# Reading a Nanobody Interface on an LprI Family Protein

The surface covered here is mostly helical, with a nearby loop and the end of the chain completing it. It mixes greasy and aromatic patches with exposed acids. It belongs to a lysozyme inhibitor LprI family protein from Pseudomonas, and the binder is a nanobody. Structures and binding effects alike are computed here; nothing has been measured.

Target sequence: MRKPETKTTWDSAHCAYAMREAAKDAVKEKYQNALATAKEYVDEGSLPKNVPAMMPPAQAAWEKFVEADCGVVGALVTGTASSTYQILCEYKHQIQRLHDLDHW

Starting nanobody: QVQLVESGGGLVRPGGSLRLSCAASGSSSGMGIMGWYRQAPGKQRELVARIIGFDRIAYADSVKGRFTISRDNAKNAVYLQMNSLKPEDTAVYYCNARESITSTEKYWGQGTQVTVSS

Structure prediction before any mutation:
């Protein structure tokens, strides 16, 4: 006898968490490549030293914004869905950040 | 698949000029960063010139005032005008490109020989 296919809230939270973590890893990799490349260009004399110095604070400010923004999203939802909505909010910001980083 | 194709190398006498060209194919968005490196026998490869975007240009000290880098975004190409060539400029010149500072991929051309000799 088959169980119902899914427990919808649990399956949604699990999928949202996995999506967010994969997107976070992609953002981290792209950001770290940019920082490393900028440092290499400084060493080669093709970029001023202040450019890589500006990158960590910019990334940290963006991370703080996402935490605050998605904290609000989660707080506007009651019950067990609250964390799923927050996680999906964070995922959406990661996807947008990937696109924005292409323009650095 | 992005490919970089260099041209314009050759043999020239000291004081002469050459113009290197490099065209990127296989990318729809173009290369945001393009440049030239060179490697002489027994030496490490060194940056010669780089253009980032449209207006950030850097040159190695040894070529400043003699070499000019430029790009044509419509052709996805970069050029190196080399004037007042010296025997010390003899090397294989490599085109290098990336889509942006955040890209994991960087591309190298096959190299073109520049020989400056009497």
């Amino acid at each position: 006898m088959r169980k119902p296919e899914t427990k919808t809230t649990w399956d949604s939270a699990h999928c949202a968490y996995a999506m967010r973590e994969a997107a976070k890893d992609a953002v981290k990799e792209k950001y770290q490549n940019a920082l490393a490349t900028a440092k290499e260009y400084v060493d080669e004399g093709s970029l001023p030293k202040n450019v890589p110095a500006m990158m960590p604070p910019a990334q940290a400010a963006w991370e703080k914004f996402v935490e605050a923004d998605c904290g609000v999203v989660g707080a506007l939802v009651t019950g067990t869905a609250s964390s799923t909505y927050q996680i999906l909010c964070e995922y959406k910001h990661q996807i947008q950040r990937l696109h924005d980083l292409d323009h650095w | 698949q992005v490919q970089l194709v260099e041209s314009g190398g050759g043999l020239v006498r000291p004081g002469g000029s050459l113009r290197l060209s490099c065209a990127a194919s296989g990318s729809s968005s173009g290369m945001g960063i393009m440049g030239w490196y060179r490697q002489a026998p027994g030496k490490q490869r060194e940056l010669v010139a780089r253009i980032i975007g449209f207006d950030r240009i850097a040159y190695a000290d040894s070529v400043k005032g003699r070499f000019t880098i430029s790009r044509d975004n419509a052709k996805n190409a970069v050029y190196l005008q080399m004037n007042s060539l010296k025997p010390e400029d003899t090397a294989v010149y490599y085109c290098n490109a990336r889509e942006s500072i955040t890209s994991t991929e960087k591309y190298w051309g096959q190299g073109t020989q520049v020989t400056v000799s009497s």

Residues are numbered sequentially along each chain. On the target, Ala34, Thr37, Ala38 and Tyr41 offer a mostly greasy helical face, flanked by the acids Glu40 and Glu44. Ser46, Leu47 and Pro48 form a loop beside it, and Leu101, Asp102 and Trp104 lie near the chain end. In the starting model, the binder's CDR2 places Arg50 against Glu44, while its CDR3 lays Ile101 on Thr37, Ala38 and Trp104. This design is the first baseline.

## I52Y, S100P and I101F

Problem: One change falls in CDR2 (I52Y) and two in CDR3 (S100P, I101F). What do two added aromatics and a proline do together?

Solution: Computed binding goes down, and the baseline stays. Ile52 packs on target Tyr41, but Tyr52 finds no steady partner. Pro100 packs on Asp102, which Ser100 only grazes. Phe101 gains Ala34, Tyr41 and a backbone hydrogen bond to Thr37, yet loses Trp104. The lost contact at 52 may contribute, but the three changes cannot be separated.

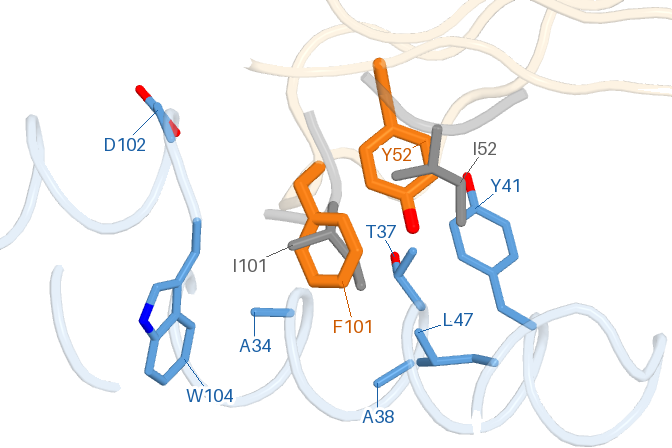
Close-up of I52Y and I101F, with the old side chains gray, the new ones orange and target residues including Tyr41, Thr37 and Trp104 blue. In every panel, a dashed line is a polar contact in that particular model; some don't hold up in repeat predictions, and the text doesn't count them.

## R98Y

Problem: Arg98 sits in CDR3. Can a tyrosine do its job?

Solution: Predicted affinity is essentially unchanged, so the baseline is kept. Arg98 packs on and hydrogen-bonds to Thr37; Tyr98 hydrogen-bonds to Tyr41 instead. One polar contact may simply stand in for the other.

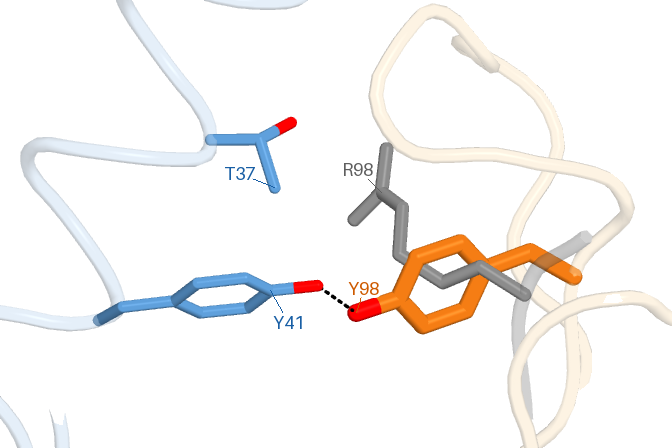
Close-up of R98Y beside target residues Thr37 and Tyr41.

## S100N

Problem: Position 100, in CDR3, goes from serine to the larger asparagine. Does the extra reach matter?

Solution: This change is expected to enhance affinity, and it becomes part of the baseline. Ser100 hardly meets Asp102, whereas Asn100 packs against it. A longer, uncharged polar side chain plausibly suits a spot beside an acid. Elsewhere, Arg98 gains a salt bridge with Glu40, while Ile33 and Ile52 loosen from Tyr41.

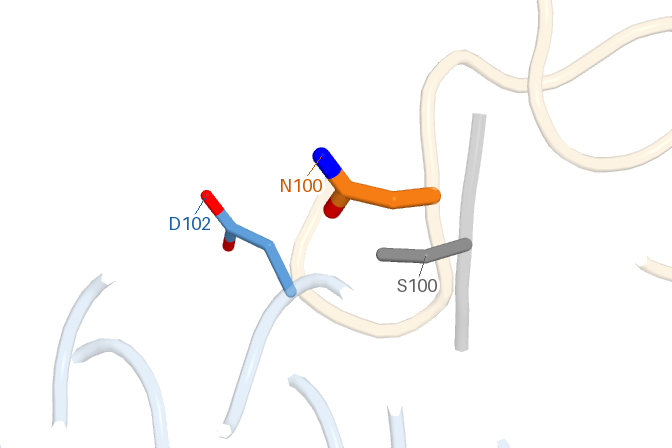
Close-up of S100N beside target residue Asp102.

## I33T, R50T and K106N

Problem: Now CDR1, CDR2 and CDR3 each change once, through I33T, R50T and K106N. How much does the interface depend on these side chains?

Solution: The variant is predicted to destabilize the complex severely, and the baseline stands. Before the changes, Arg50 pairs with Glu44 and hydrogen-bonds to Ser46, Lys106 pairs with Glu40, and Ile33 lightly touches Tyr41. Afterwards the model finds no placement it trusts, so new contacts cannot be read. Removing two positive charges that face acids is a likely cause, though the trio was only tested together.

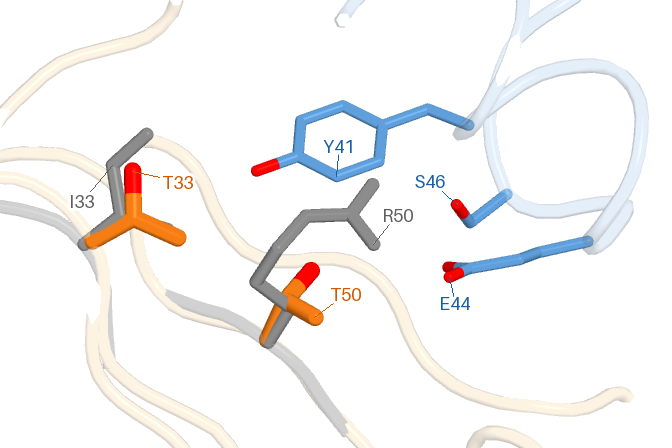
Close-up of I33T and R50T, laid onto the earlier design's pose, near target residues Tyr41, Glu44 and Ser46.

## I101Y

Problem: Ile101 lies in the middle of CDR3. Would a tyrosine there be an upgrade?

Solution: Computed binding barely moves, and the isoleucine remains. Tyr101 keeps the packing on Ala34, Thr37 and Trp104 and the backbone hydrogen bond to Thr37, then adds Ala38 and Tyr41. The contacts do not explain why this wider reach brings no predicted gain.

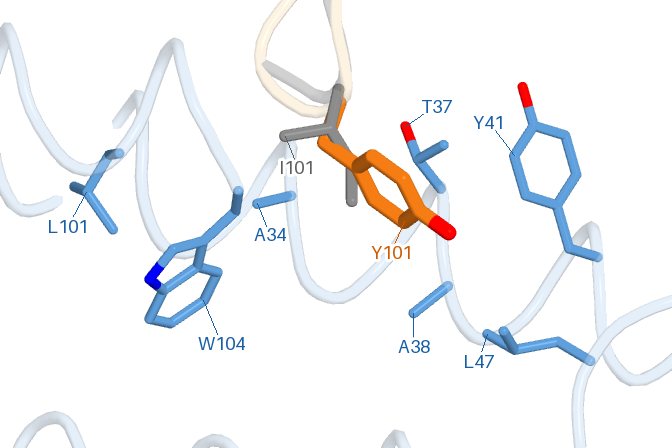
Close-up of I101Y among target residues including Ala34, Thr37, Tyr41 and Trp104.

## R98D

Problem: Position 98 changes again, this time from a positive to a negative side chain. What follows from reversing the charge?

Solution: The modelled interface deteriorates sharply, so Arg98 stays. It had packed on and hydrogen-bonded to Thr37 and formed a salt bridge with Glu40. Asp98 keeps none of these and only hydrogen-bonds to Tyr41. An acid placed near Glu40 probably meets repulsion instead of attraction.

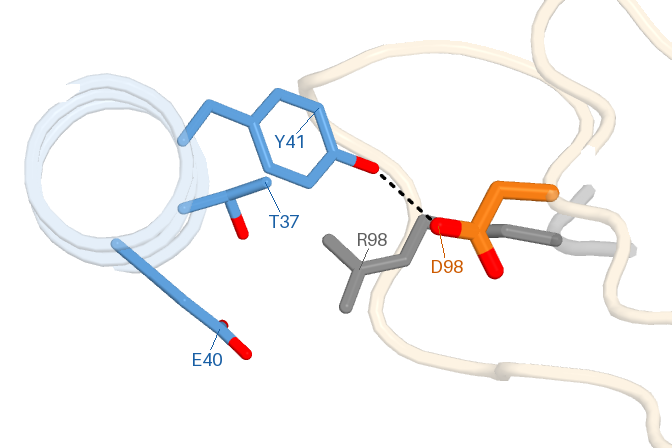
Close-up of R98D near target residues Thr37, Glu40 and Tyr41.

## R50T, N100D and I101V

Problem: This variant joins R50T in CDR2 with N100D and I101V in CDR3. Can the interface absorb all three?

Solution: It is expected to hurt badly, and the baseline is untouched. Thr50 still meets Ser46 but loses Tyr41 and the salt bridge with Glu44. Asp100 brings a negative charge up to Asp102. Val101 packs only on Trp104, giving up Ala34 and Thr37, although its backbone still bonds to Thr37. The altered charges are plausible culprits, but the shares cannot be divided.

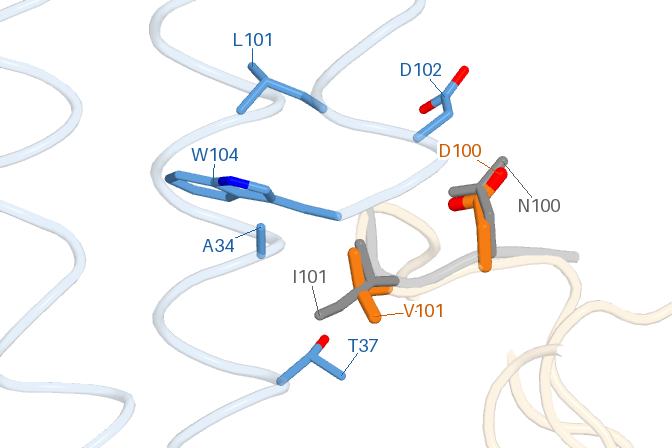
Close-up of N100D and I101V near target residues including Thr37, Asp102 and Trp104.

## I52V and I101A

Problem: Two greasy side chains shrink, one in CDR2 (I52V) and one in CDR3 (I101A). How much does their bulk count for?

Solution: The complex is predicted to be about as stable as before, and the baseline carries on. Ile52 was only brushing Tyr41, and Val52 has no steady contact. Ala101 packs on Trp104 alone, but its backbone keeps the hydrogen bond to Thr37 and gains one to the backbone of Asp102. That backbone bonding may compensate for the lost bulk.

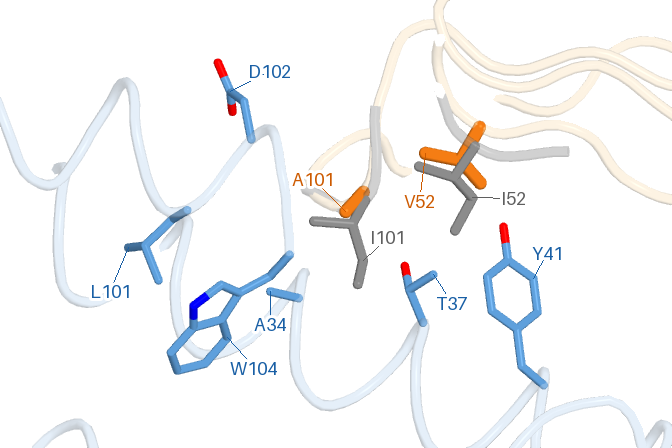
Close-up of I52V and I101A near target residues including Tyr41, Thr37, Asp102 and Trp104.

## R56M and R98Y

Problem: R98Y returns, now on a baseline with Asn100 and joined by R56M in CDR2. Does the pair behave as R98Y did alone?

Solution: No: affinity is expected to fall steeply, and both arginines are retained. Arg56 hydrogen-bonds to the backbone of Trp104, and Arg98 engages Thr37 and Glu40. With both replaced, the model offers no dependable pose. Losing two positive charges may be too much at once, but neither change can be blamed separately.

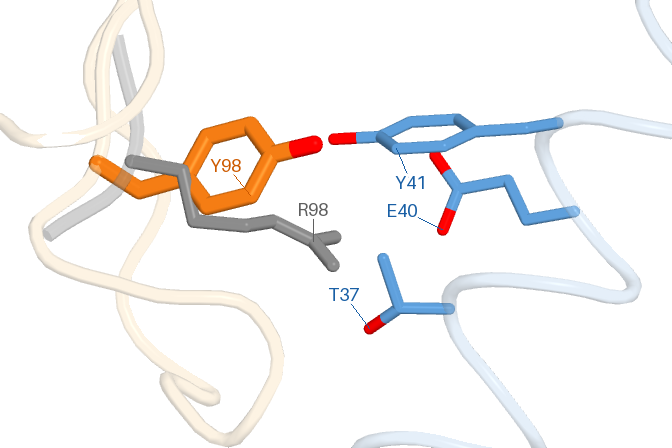
Close-up of R98Y, laid onto the earlier design's pose, near target residues Thr37, Glu40 and Tyr41.

## A58H, R98Q and T102K

Problem: CDR2 receives A58H, while CDR3 receives R98Q and T102K. Is this mix of polar and charged side chains welcome?

Solution: Computed binding goes down by a wide margin; the baseline holds. Ala58 only skims Ser46, but Arg98 holds Thr37 and Glu40. Thr102 packs on Lys30 and Leu101, hydrogen-bonds to Asp102, and bonds to Asn33 through its backbone. No trustworthy arrangement replaces these. Lys102 may be repelled by the target's Lys30, though the three changes remain entangled.

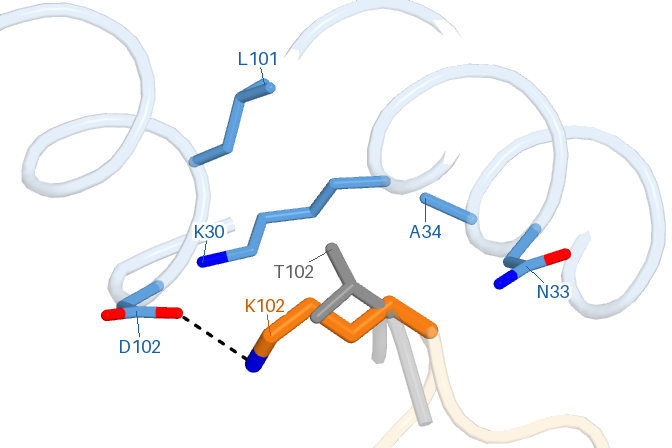
Close-up of T102K near target residues including Lys30, Asn33 and Asp102.

## R50L, R56Q and R98N

Problem: Three arginines become neutral: R50L and R56Q in CDR2, R98N in CDR3. What is left without their charge?

Solution: Very little, by prediction: the complex is strongly destabilized, and the arginines stay. Arg50 had paired with Glu44, Arg98 with Glu40, and Arg56 had held the backbone of Trp104. The model cannot place the new version reliably. Lost charge pairing fits this result, without showing which arginine matters most.

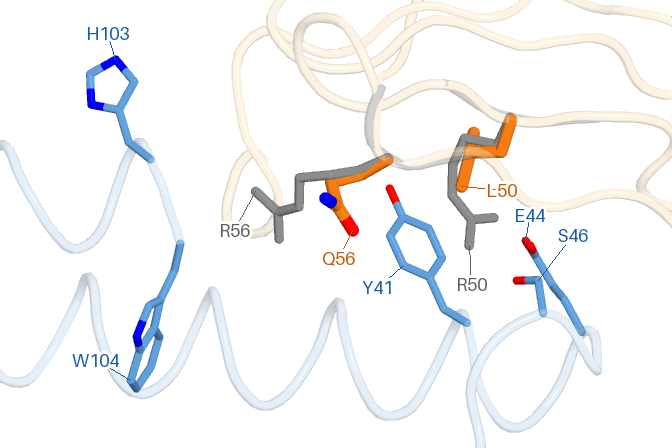
Close-up of R50L and R56Q, laid onto the earlier design's pose, near target residues including Glu44, Ser46 and Trp104.

## R50V and R98V

Problem: Here Arg50 in CDR2 and Arg98 in CDR3 both become valine. Can greasy side chains serve in their place?

Solution: The modelled interface falls apart, and the baseline is unchanged. The salt bridges to Glu44 and Glu40 have no possible equivalent in valine, and no confident placement emerges. Small greasy groups are probably poor partners for acids, although the two positions were changed together.

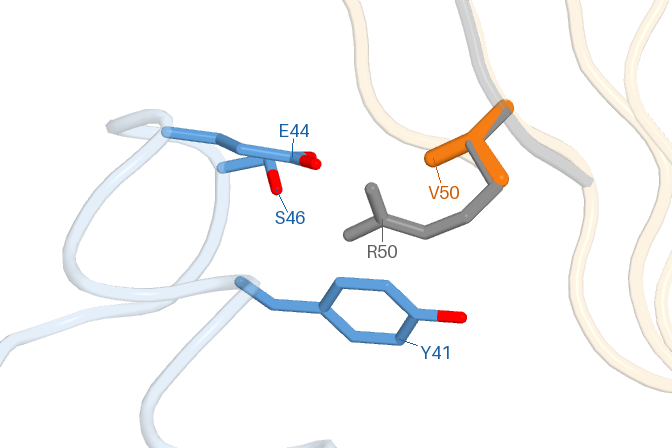
Close-up of R50V, laid onto the earlier design's pose, near target residues Tyr41, Glu44 and Ser46.

## I101F and T102S

Problem: I101F reappears, this time beside T102S, its CDR3 neighbour. What does the new pairing do?

Solution: It is predicted to stabilize the complex, and both changes join the baseline. Phe101 keeps Ile101's contacts, adds packing on Ala38, Tyr41 and Leu47, and gains a backbone-to-backbone hydrogen bond with Trp104. Ser102 keeps Lys30 and the backbone bond to Asn33, but trades Asp102 for the backbone of Leu101. A large aromatic side chain plausibly suits this greasy patch, yet the pair does not reveal how credit is shared.

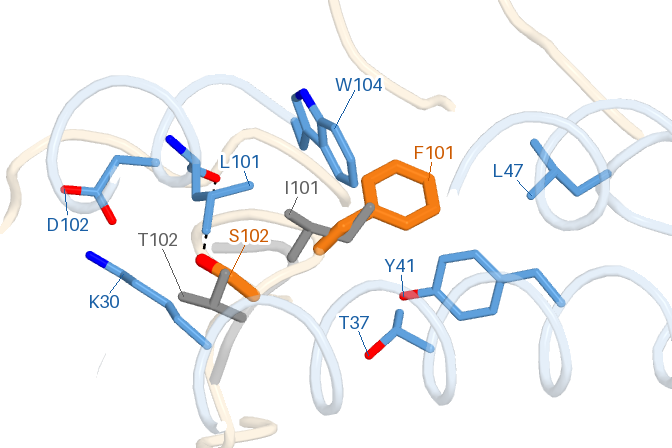
Close-up of I101F and T102S near target residues including Lys30, Tyr41, Leu47 and Trp104.

## F101L

Problem: With Phe101 in place, CDR3 is tested with leucine there. Is the ring itself essential?

Solution: Apparently not: predicted affinity stays level, and Phe101 is kept. Leu101 gives up Ala38 and Leu47 but still packs on Ala34, Thr37, Tyr41 and Trp104, with its backbone bonds intact. Another sizeable greasy side chain seems able to fill the role.

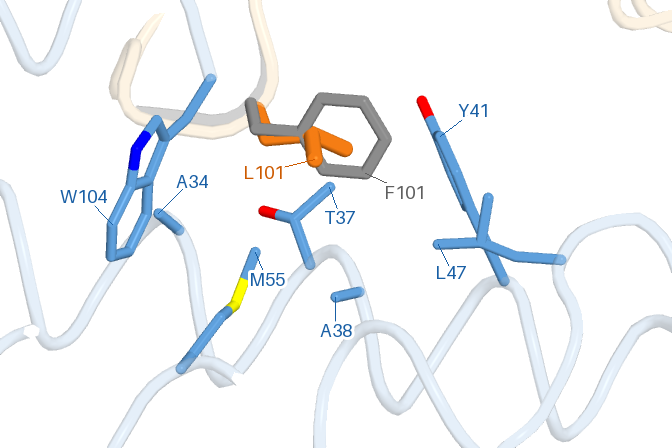
Close-up of F101L among target residues including Ala38, Tyr41, Leu47 and Trp104.

## R50Q

Problem: Arg50 in CDR2 changes alone, to a glutamine that is polar but uncharged. Is polarity enough?

Solution: This change is expected to reduce affinity, so Arg50 remains. Gln50 preserves the hydrogen bond to Ser46 but loses the packing on Tyr41 and Ser46 and the salt bridge with Glu44. A neutral side chain cannot replace that charge pairing, which probably explains much of the drop.

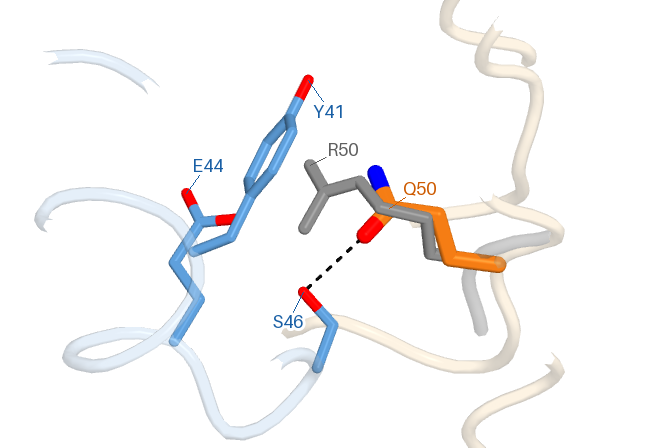
Close-up of R50Q near target residues Tyr41, Glu44 and Ser46.

## G30R, E99K and T104P

Problem: G30R lies in CDR1, while E99K and T104P lie in CDR3. What can changes at the edge of the interface do?

Solution: Together they are expected to help, and all three enter the baseline. The contacts barely explain it: positions 30 and 99 have no steady target contact before or after, and position 104 only grazes Asn33 either way. Added positive charge may favor a site with several acids, but that is a guess, and no single change can claim the gain.

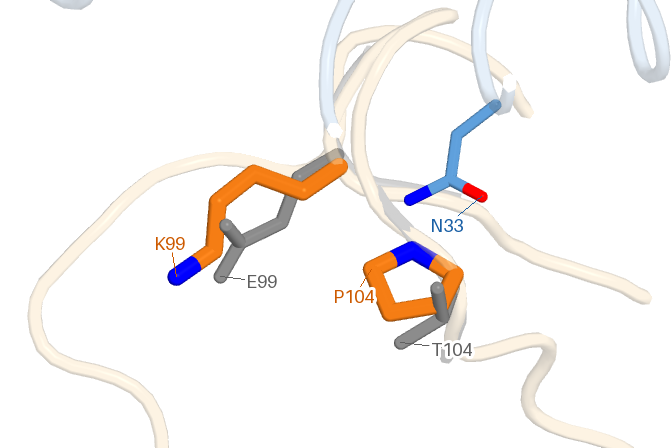
Close-up of E99K and T104P near target residue Asn33.

## N100S

Problem: Position 100 in CDR3 returns to serine, now in a much-altered loop. Does asparagine still matter?

Solution: The computed result is a near tie, and Asn100 stays. Ser100 still packs on Asp102 but loses the hydrogen bond to its backbone. In this setting, that bond seems to add little.

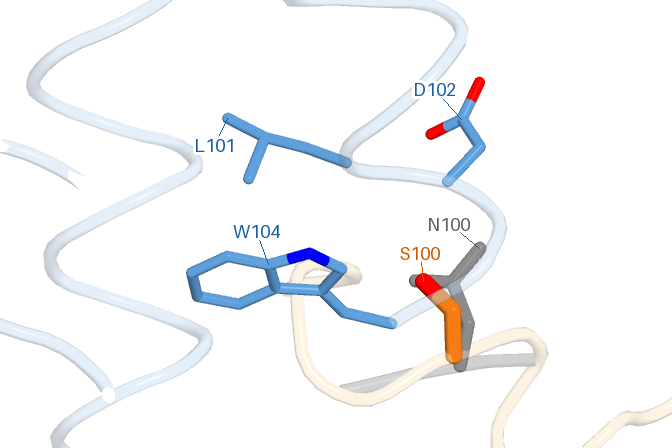
Close-up of N100S near target residues Leu101, Asp102 and Trp104.

## R56K, F101M and K106R

Problem: Three like-for-like swaps arrive together: R56K in CDR2, F101M and K106R in CDR3. Is similar good enough?

Solution: Binding is predicted to suffer heavily, and the baseline survives. Arg106 preserves the salt bridge with Glu40, and Arg56 was barely in contact to begin with. Met101, however, drops Ala34 and Leu47 and the backbone-to-backbone bonds with Ala34 and Trp104. That loss is a reasonable suspect, not an isolated cause.

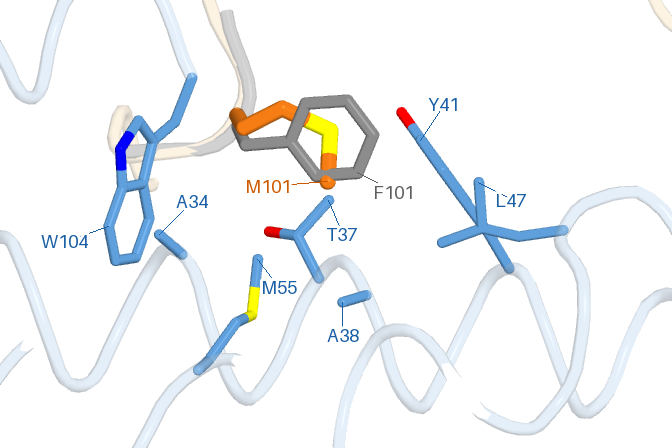
Close-up of F101M among target residues including Ala34, Tyr41, Leu47 and Trp104.

## The best design

The last baseline is the best design overall, predicted to bind far better than the start. It carries G30R, E99K, S100N, I101F, T102S and T104P.

Final nanobody: QVQLVESGGGLVRPGGSLRLSCAASGSSSRMGIMGWYRQAPGKQRELVARIIGFDRIAYADSVKGRFTISRDNAKNAVYLQMNSLKPEDTAVYYCNARKNFSSPEKYWGQGTQVTVSS

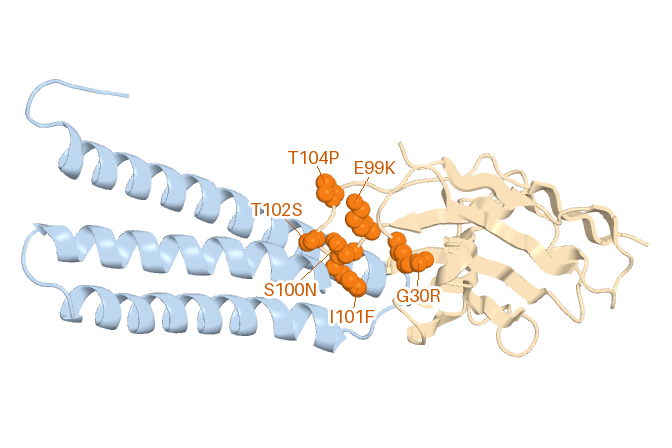
The whole final complex, with the target pale blue, the binder pale orange and the side chains that differ from the start shown as orange spheres.

## What this target wants from a binder

The predictions favor positive charge facing the target's acids. Arg50 opposite Glu44 has the clearest support, since even glutamine alone is expected to weaken binding. At 98, arginine is the safest choice beside Glu40: aspartate alone is strongly disfavored, while tyrosine was tolerated in the starting design only. A positive side chain at 106 also pairs with Glu40, though its value was never isolated.

Position 101 should offer a greasy side chain to the patch around Thr37, Tyr41 and Trp104. Phenylalanine and leucine appear equivalent, and even alanine was tolerated alongside I52V, so size is not the whole story. Position 100 suits a small, neutral polar residue beside Asp102; asparagine helped early but was no better than serine later. At 102, serine and threonine both fit near Lys30.

What to avoid, by these predictions, is negative charge near Glu40 and, more tentatively, near Asp102, as well as stripping out several arginines at once. The gain from positions 30, 99 and 104 is best treated as a package whose cause remains open.